Designing a helical minibinder against a CENP-V/GFA domain protein: a step-by-step review

The target is a CENP-V/GFA domain-containing protein from Pseudomonadota, and the binder is a 66-residue minibinder.

Target sequence: MQYKGSCHCGKLTFIAQGELTEALSCNCSICQKKGSLLWFLPQSEVEITVEDDTQATYQFNKHVIEHHFCKVCGIHPYAMGVDPQGNTICAINVRCIDDLELESIKINHFDGRSV

Starting binder sequence: GGLEELLKNDPEMMLMYIMAYFFMRNNRKKLLKEAKKKGKKKEQEKAIDEFLEMMEGFIERVKQQQ

Everything below about structure and binding was computed by models; none of it was measured in a laboratory.

The first step was Q44M, in helix 3 of the binder. For this variant, the predicted strength of binding grew relative to the starting design. Gln44 had made only slight contact with the target's Gln85, whereas Met44 rested firmly against it. Nearby, the binder's Ala47 also came into contact with Gln85, while Met13 gained the target's Val64 and Glu12 lost its contact with Ile65. A plausible reason is that the flexible, nonpolar methionine covered this spot better than glutamine did. Q44M was kept and became part of the baseline.

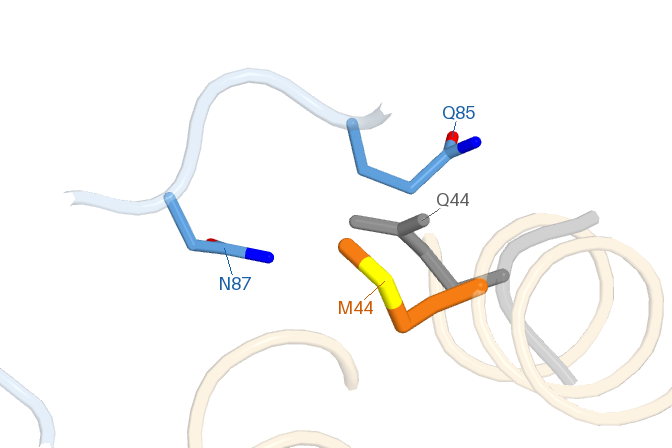
Close-up of Q44M beside Gln85 and Asn87 of the target, with the old side chain in gray, the new one in orange and the target's residues in blue. Each close-up shows one of several predicted models, with close polar atoms joined by dashes; a bond that most other predictions lack is treated as absent in the text.

The next step combined F22Y in helix 2 with M44Q, which put the original glutamine back in helix 3. In terms of binding the target, F22Y + M44Q presumably made the binder inferior to the baseline. Tyr22 kept all three of Phe22's neighbors on the target: Leu24, Phe40 and Asn108. Gln44 formed a hydrogen bond to the target's Gln85 in place of methionine's contact, and the binder's Ala47 lost its own contact with that residue. The loss fits the gain seen when Met44 first went in, but this pair alone could not say which mutation was responsible. The baseline kept Phe22 and Met44.

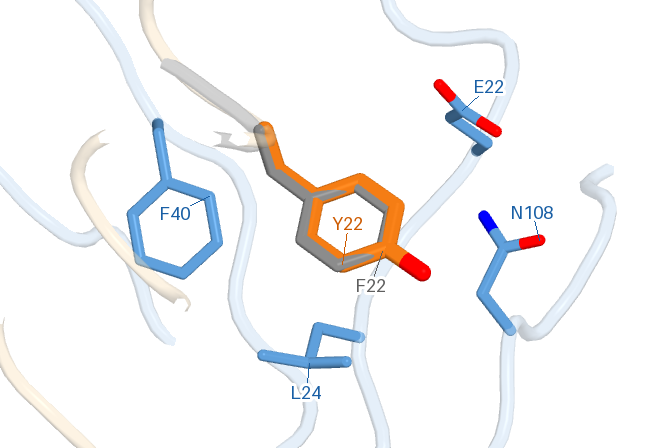
Close-up of F22Y, with Glu22, Leu24, Phe40 and Asn108 of the target.

I18F came next, in the middle of helix 2. In the model, I18F pushed binding downward, and by a wide margin. Ile18 had sat against the target's Leu24 and Phe110; Phe18 kept Phe110 but lost Leu24. Elsewhere, the binder's Asn27 lost its hydrogen bond to the backbone of the target's Phe40, and Leu15 lost Cys28, although Glu12 and Met19 both picked up contact with Ile65. The likeliest reading is that the larger aromatic ring did not fit a space that isoleucine filled well. Ile18 stayed.

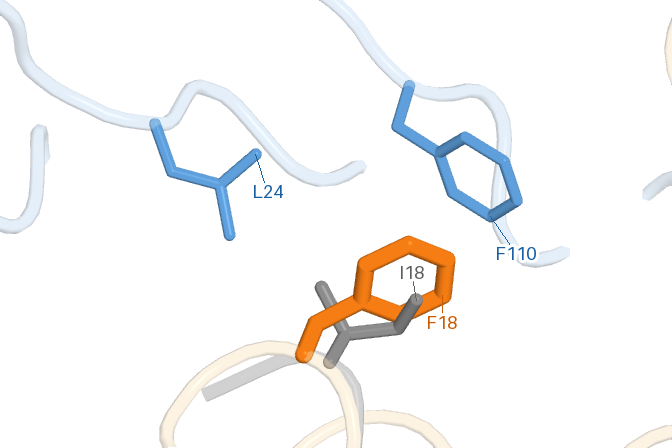
Close-up of I18F, with Leu24 and Phe110 of the target.

Two mutations near the start of helix 2 were then made together, P11E + L15Q. Under them, the predicted affinity of the binder moved upward. Pro11 had made no steady contact with the target, whereas Glu11 reached Cys28 and Ser29 and formed hydrogen bonds to Ser29, including one to its backbone. Leu15 had touched the target's Cys26, Cys28, Cys31 and Ile65; Gln15 kept only Cys28 and Ile65. The binder's Glu12 gained a hydrogen bond to the backbone of His63 but gave up the one to Asn61. The new bonds from Glu11 may have outweighed the contacts lost at position 15, though the pair was not separated. Both mutations were carried forward.

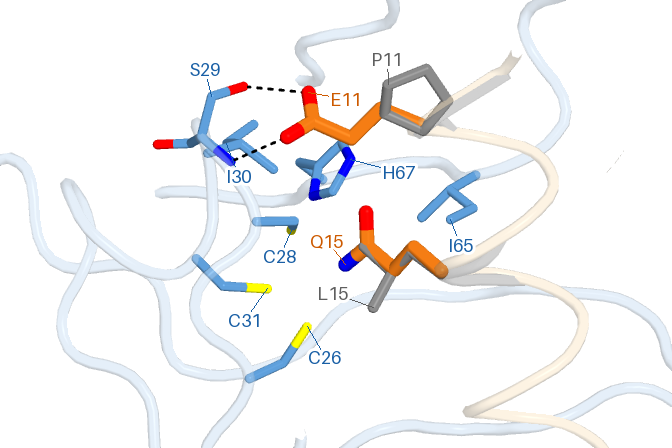
Close-up of P11E and L15Q, with Cys28, Ser29, Cys31 and Ile65 among the target residues shown.

E12Y replaced the acid next to Glu11. Computationally, the binder carrying E12Y bound far less favorably than the baseline. Glu12 had been one of the busiest residues in the interface, touching the target's Phe60, Asn61, Val64 and Ile65 and hydrogen bonding to the backbone of Lys62, His63, Val64 and Ile65. Tyr12 touched only Asn61 and Lys62. The damage spread to its neighbors, as the binder's Asp10 lost its hydrogen bond to Asn61 and Glu11 lost its contacts with Cys28 and Ser29. Tyrosine has no carboxylate, which probably explains why it could not replace that set of bonds. Glu12 remained.

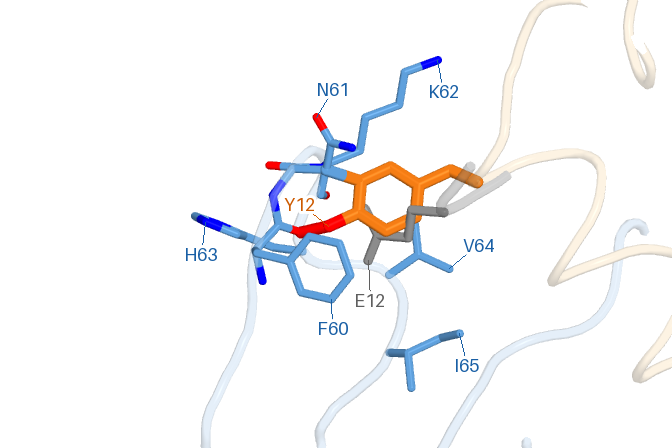
Close-up of E12Y, with the target's stretch from Phe60 to Ile65.

F22Y was then made by itself, on a baseline that now held Met44, Glu11 and Gln15. Its effect on predicted binding was essentially null. Tyr22 again touched the target's Leu24, Phe40 and Asn108, just as Phe22 did, and the only other change was a new contact between the binder's Met19 and Ile65. Since both side chains are aromatic and close in size, the added hydroxyl seems to matter little here. The result also suggests that the earlier paired loss came mostly from removing Met44, although the baseline had changed in between. Phe22 was retained.

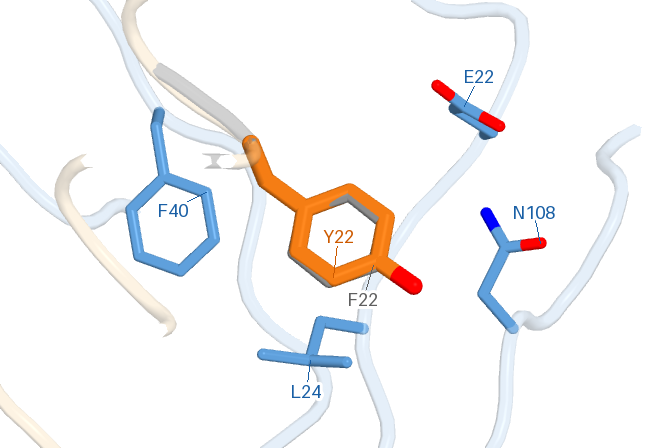
Close-up of F22Y made alone, with Glu22, Leu24, Phe40 and Asn108 of the target.

The following step paired D10S, in the loop before helix 2, with F22L. For the D10S + F22L variant, the predicted strength of binding shrank. Asp10 had made a hydrogen bond to the target's Asn61 and a salt bridge with Lys62, while Ser10 made only slight contact with either. Leu22 kept Leu24 and Phe40 but lost Asn108. Serine carries no charge to pair with the target's lysine, which may account for part of the loss, but the smaller side chain at position 22 could have contributed too. Neither mutation was adopted.

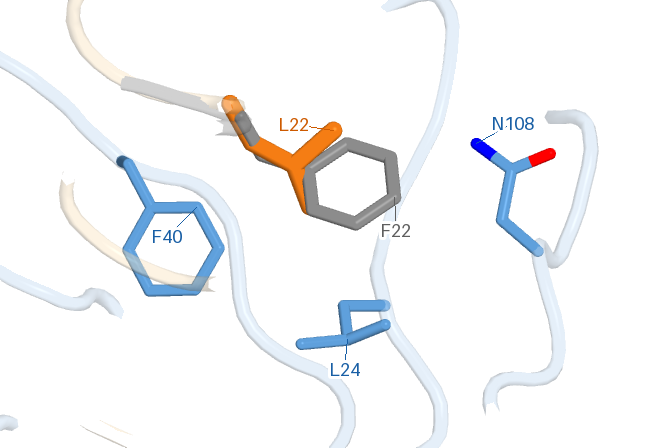
Close-up of F22L, with Leu24, Phe40 and Asn108 of the target.

N26R lay further along helix 2, facing an acidic patch of the target. In terms of binding, N26R presumably left the binder on par with the baseline. Asn26 had one hydrogen bond to the target's Glu22. Arg26 formed salt bridges with both Glu19 and Glu22, plus a hydrogen bond to Thr21. On paper that is a richer set of contacts, and the contacts do not explain why it brought no predicted gain. Asn26 was left in place.

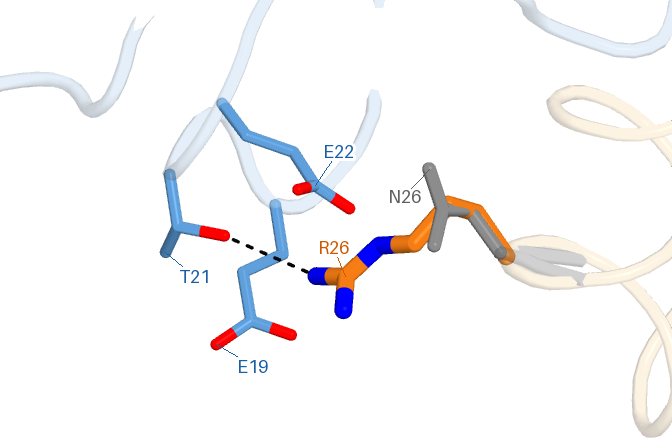
Close-up of N26R, with Glu19, Thr21 and Glu22 of the target.

G57A, in helix 3, was a mutation away from the interface. In the prediction, G57A pushed binding nowhere. Neither Gly57 nor Ala57 made steady contact with the target, and no other contact changed. With nothing altered at the interface, a flat result is what one would expect. Gly57 stayed.

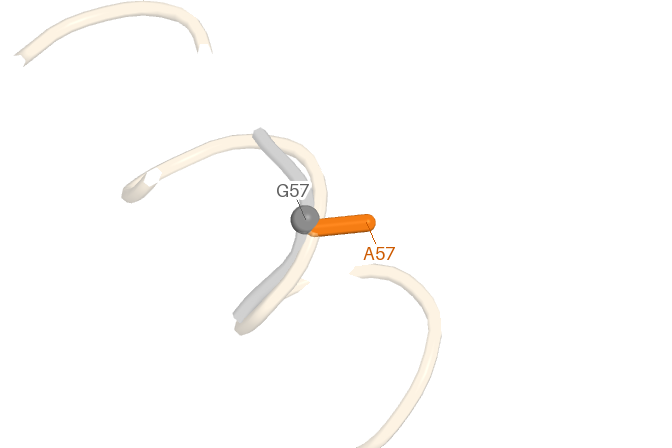
Close-up of G57A, with no target residue close enough to be drawn.

M19V + M44T changed one methionine in helix 2 and one in helix 3. Under this pair, the predicted affinity moved sharply downward. Val19 kept the target's Phe40 and even added Ile89, but Thr44 made no steady contact where Met44 had rested against Gln85. The binder's Met16 also lost its contacts with Ile65, Gly81 and Val82. Both replacements are shorter than methionine, so lost reach is a reasonable suspicion, but the pair does not show which one did more harm. Both methionines were kept.

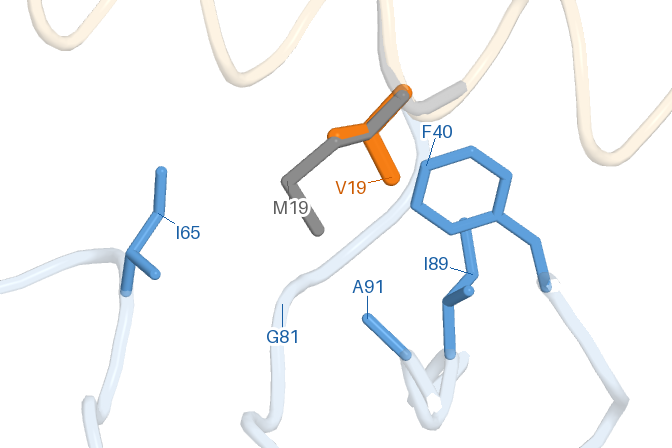
Close-up of M19V, with Phe40, Ile65, Gly81, Ile89 and Ala91 of the target.

A20L put a larger side chain into the middle of helix 2. Computationally, the binder carrying A20L bound much less favorably than the baseline. Leu20 kept Ala20's contact with the target's Asp83 and added Pro84. However, the binder's Phe23 lost both Asp83 and Asn87, and Met24 lost Asp83. The extra bulk probably disturbed its neighbors more than its own new contact could repay. Ala20 remained.

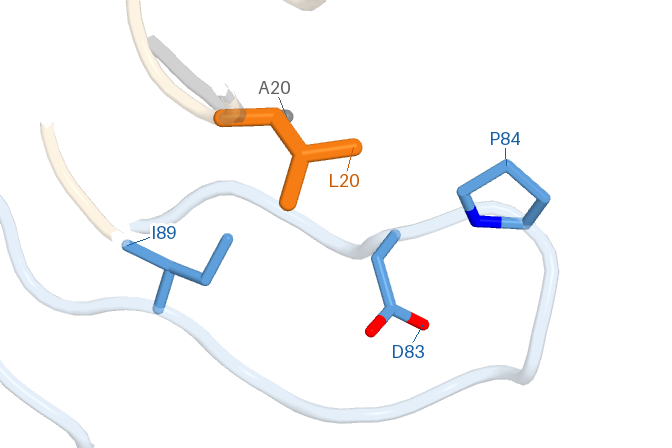
Close-up of A20L, with Asp83, Pro84 and Ile89 of the target.

M24E placed an acid in helix 2 near the target's Asp83. Its predicted effect on binding was favorable. Met24 had rested against Asp83, and Glu24 still did, despite bringing like charge close to like charge. Elsewhere, the backbone of the binder's Ala47 gained a hydrogen bond to Gln85, and Met13 gained contact with Val64. The charge pairing would argue against this mutation, so the contacts at position 24 do not account for the gain. M24E joined the baseline.

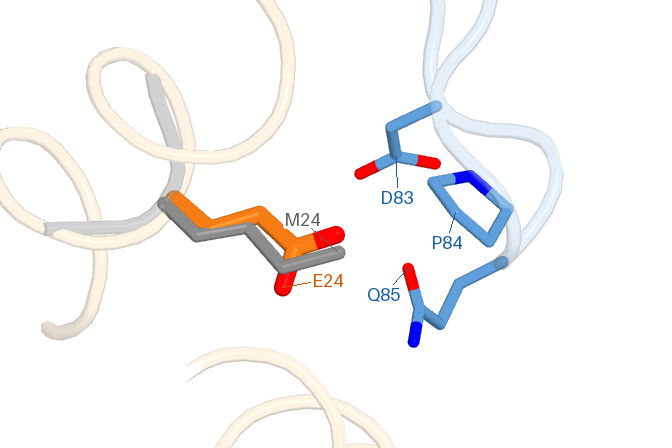
Close-up of M24E, with Asp83, Pro84 and Gln85 of the target.

E24I tried a nonpolar side chain at the same position. For the E24I variant, the predicted strength of binding shrank, and by a large amount. Ile24 still touched the target's Asp83 and removed the like-charge approach, but the backbone hydrogen bond from the binder's Ala47 to Gln85 disappeared. One possible reason is that a nonpolar side chain gains little beside a charged aspartate. Glu24 was kept.

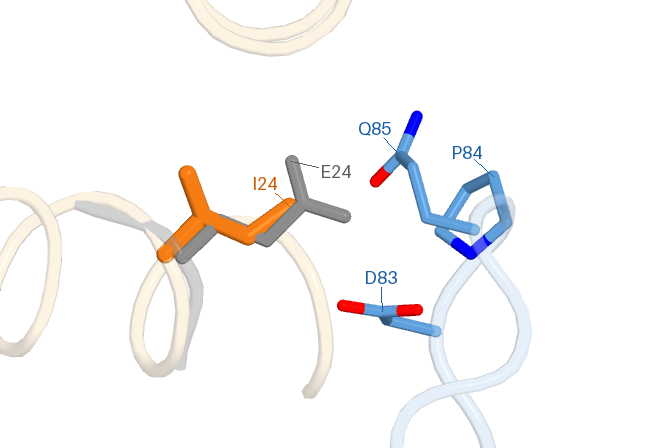
Close-up of E24I, with Asp83, Pro84 and Gln85 of the target.

Q15F returned to helix 2 near its start. In terms of binding the target, Q15F presumably made a binder on par with the baseline. Gln15 had touched Cys28 and Ile65; Phe15 touched those two as well as Cys26, Cys31 and Leu38. Against that, the binder's Glu12 lost its hydrogen bond to the backbone of His63. The wider nonpolar contact may have been offset by that lost bond. Gln15 stayed.

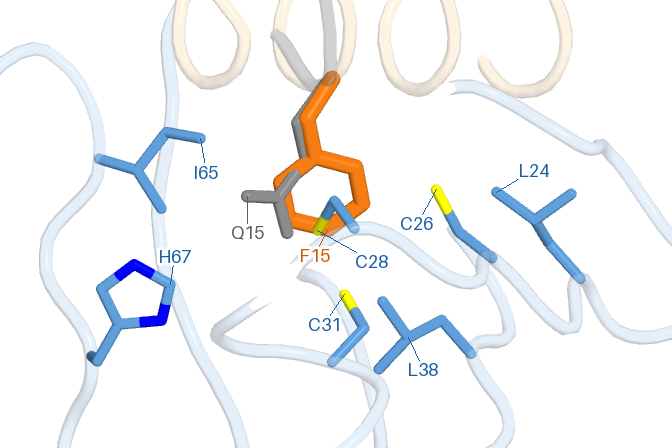
Close-up of Q15F, with Cys26, Cys28, Cys31, Leu38 and Ile65 among the target residues shown.

E11T + E12Q removed both neighboring acids from helix 2. In the model, the pair pushed binding downward. Thr11 made no steady contact, so the bonds from Glu11 to the target's Ser29 were gone. Gln12 kept hydrogen bonds to the backbone of Phe60 and Lys62 and touched Phe60 and Val64, a smaller set than Glu12 had. The binder's Asp10 also lost its bond to Asn61, and Met13 lost Lys62 and Val64. Losing two carboxylates at once probably cost the binder, but the share of each is unknown. Both glutamates were retained.

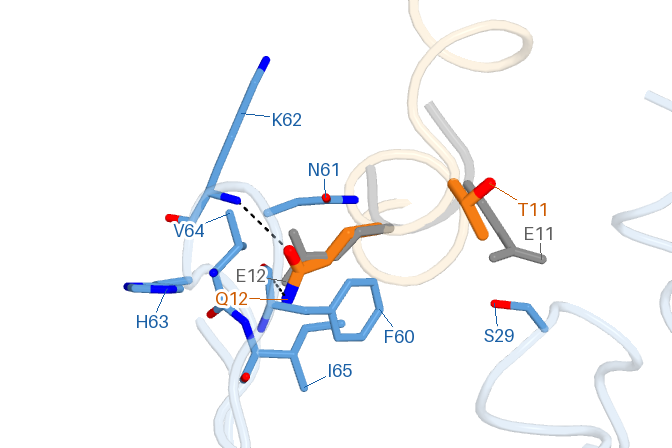
Close-up of E11T and E12Q, with Ser29 and the stretch from Phe60 to Ile65 of the target.

F23I + E24L changed two adjacent residues later in helix 2. Under this pair, the predicted affinity moved far downward. Phe23 had touched the target's Phe40, Leu41, Pro42, Asp83, Asn87 and Ile89; Ile23 kept only Phe40, Leu41 and Ile89. Leu24 made no steady contact at all. The smaller side chain at 23 likely covered less of the target, but E24I had already shown that a nonpolar residue at 24 can be costly by itself. The baseline did not change.

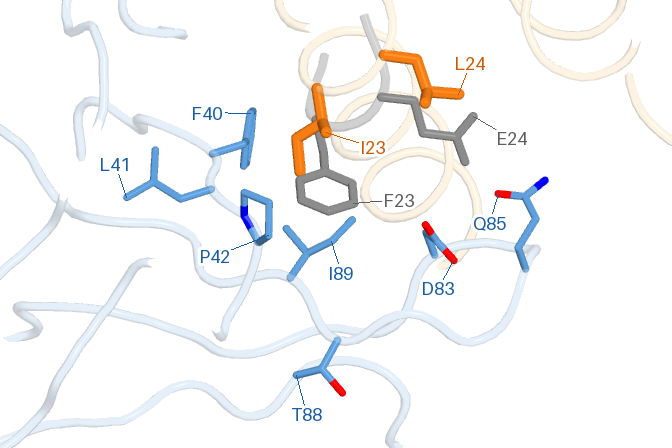
Close-up of F23I and E24L, with Phe40, Leu41, Pro42, Asp83 and Ile89 among the target residues shown.

K30Q lay near the end of helix 2. Computationally, the binder carrying K30Q bound comparably to the baseline. Lys30 had rested against the target's Glu45, and Gln30 formed a hydrogen bond to the same residue. Both side chains are polar and found a way to engage the acid, which may be why the exchange was neutral. Lys30 was kept.

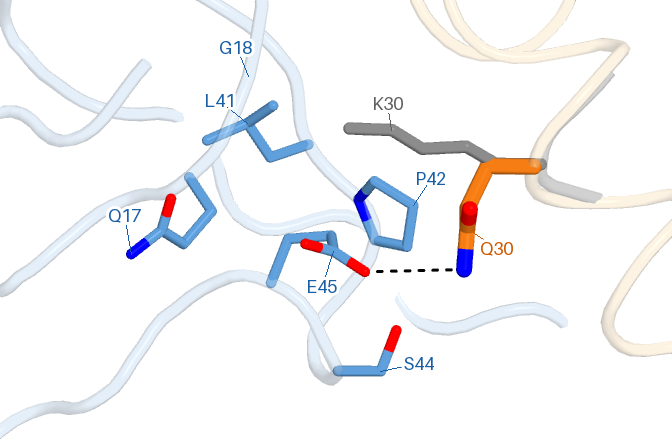
Close-up of K30Q, with Ser44 and Glu45 among the target residues shown.

With every step told, the best design is the starting binder carrying Q44M, P11E, L15Q and M24E. It is predicted to bind far better than the start.

Best binder sequence: GGLEELLKNDEEMMQMYIMAYFFERNNRKKLLKEAKKKGKKKEMEKAIDEFLEMMEGFIERVKQQQ

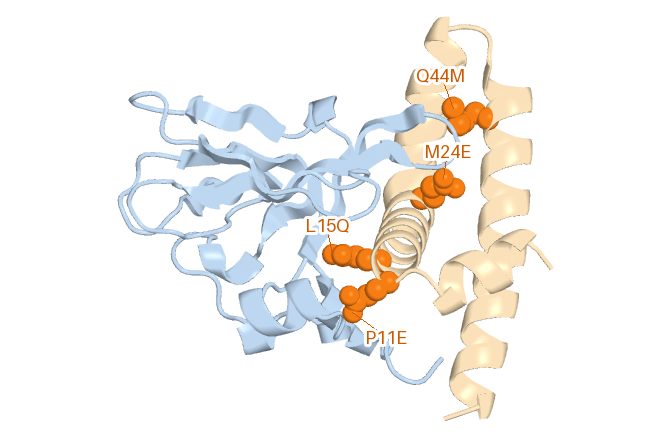
The whole final complex, with the target in pale blue, the binder in pale orange and the side chains that differ from the start as orange spheres.

The predictions favor a binder whose helix 2 carries most of the interface. Near its start, Asp10, Glu11 and Glu12 supply acids to the target's Ser29 and its loop from Phe60 to Ile65. Glu12 has the strongest support, since tyrosine there was very costly; the cases for Asp10 and Glu11 rest on paired mutations. Position 15 is forgiving, with glutamine and phenylalanine predicted to do equally well.

Further along, the helix needs nonpolar side chains of the right size. Position 18 favors isoleucine over phenylalanine, and position 20 favors small alanine over leucine. Position 22 accepts phenylalanine or tyrosine, with leucine in doubt. Phe23 and Met19 look worth keeping, though each was tested only alongside another mutation. At position 24, glutamate did better than methionine and far better than isoleucine, even beside the target's Asp83. In helix 3, methionine at 44 is favored over glutamine for covering the target's Gln85.

What to avoid is extra bulk at positions 18 and 20, nonpolar residues at 24, and the loss of Glu12. More contacts alone are a poor guide: arginine at 26 and phenylalanine at 15 both added them without any predicted gain.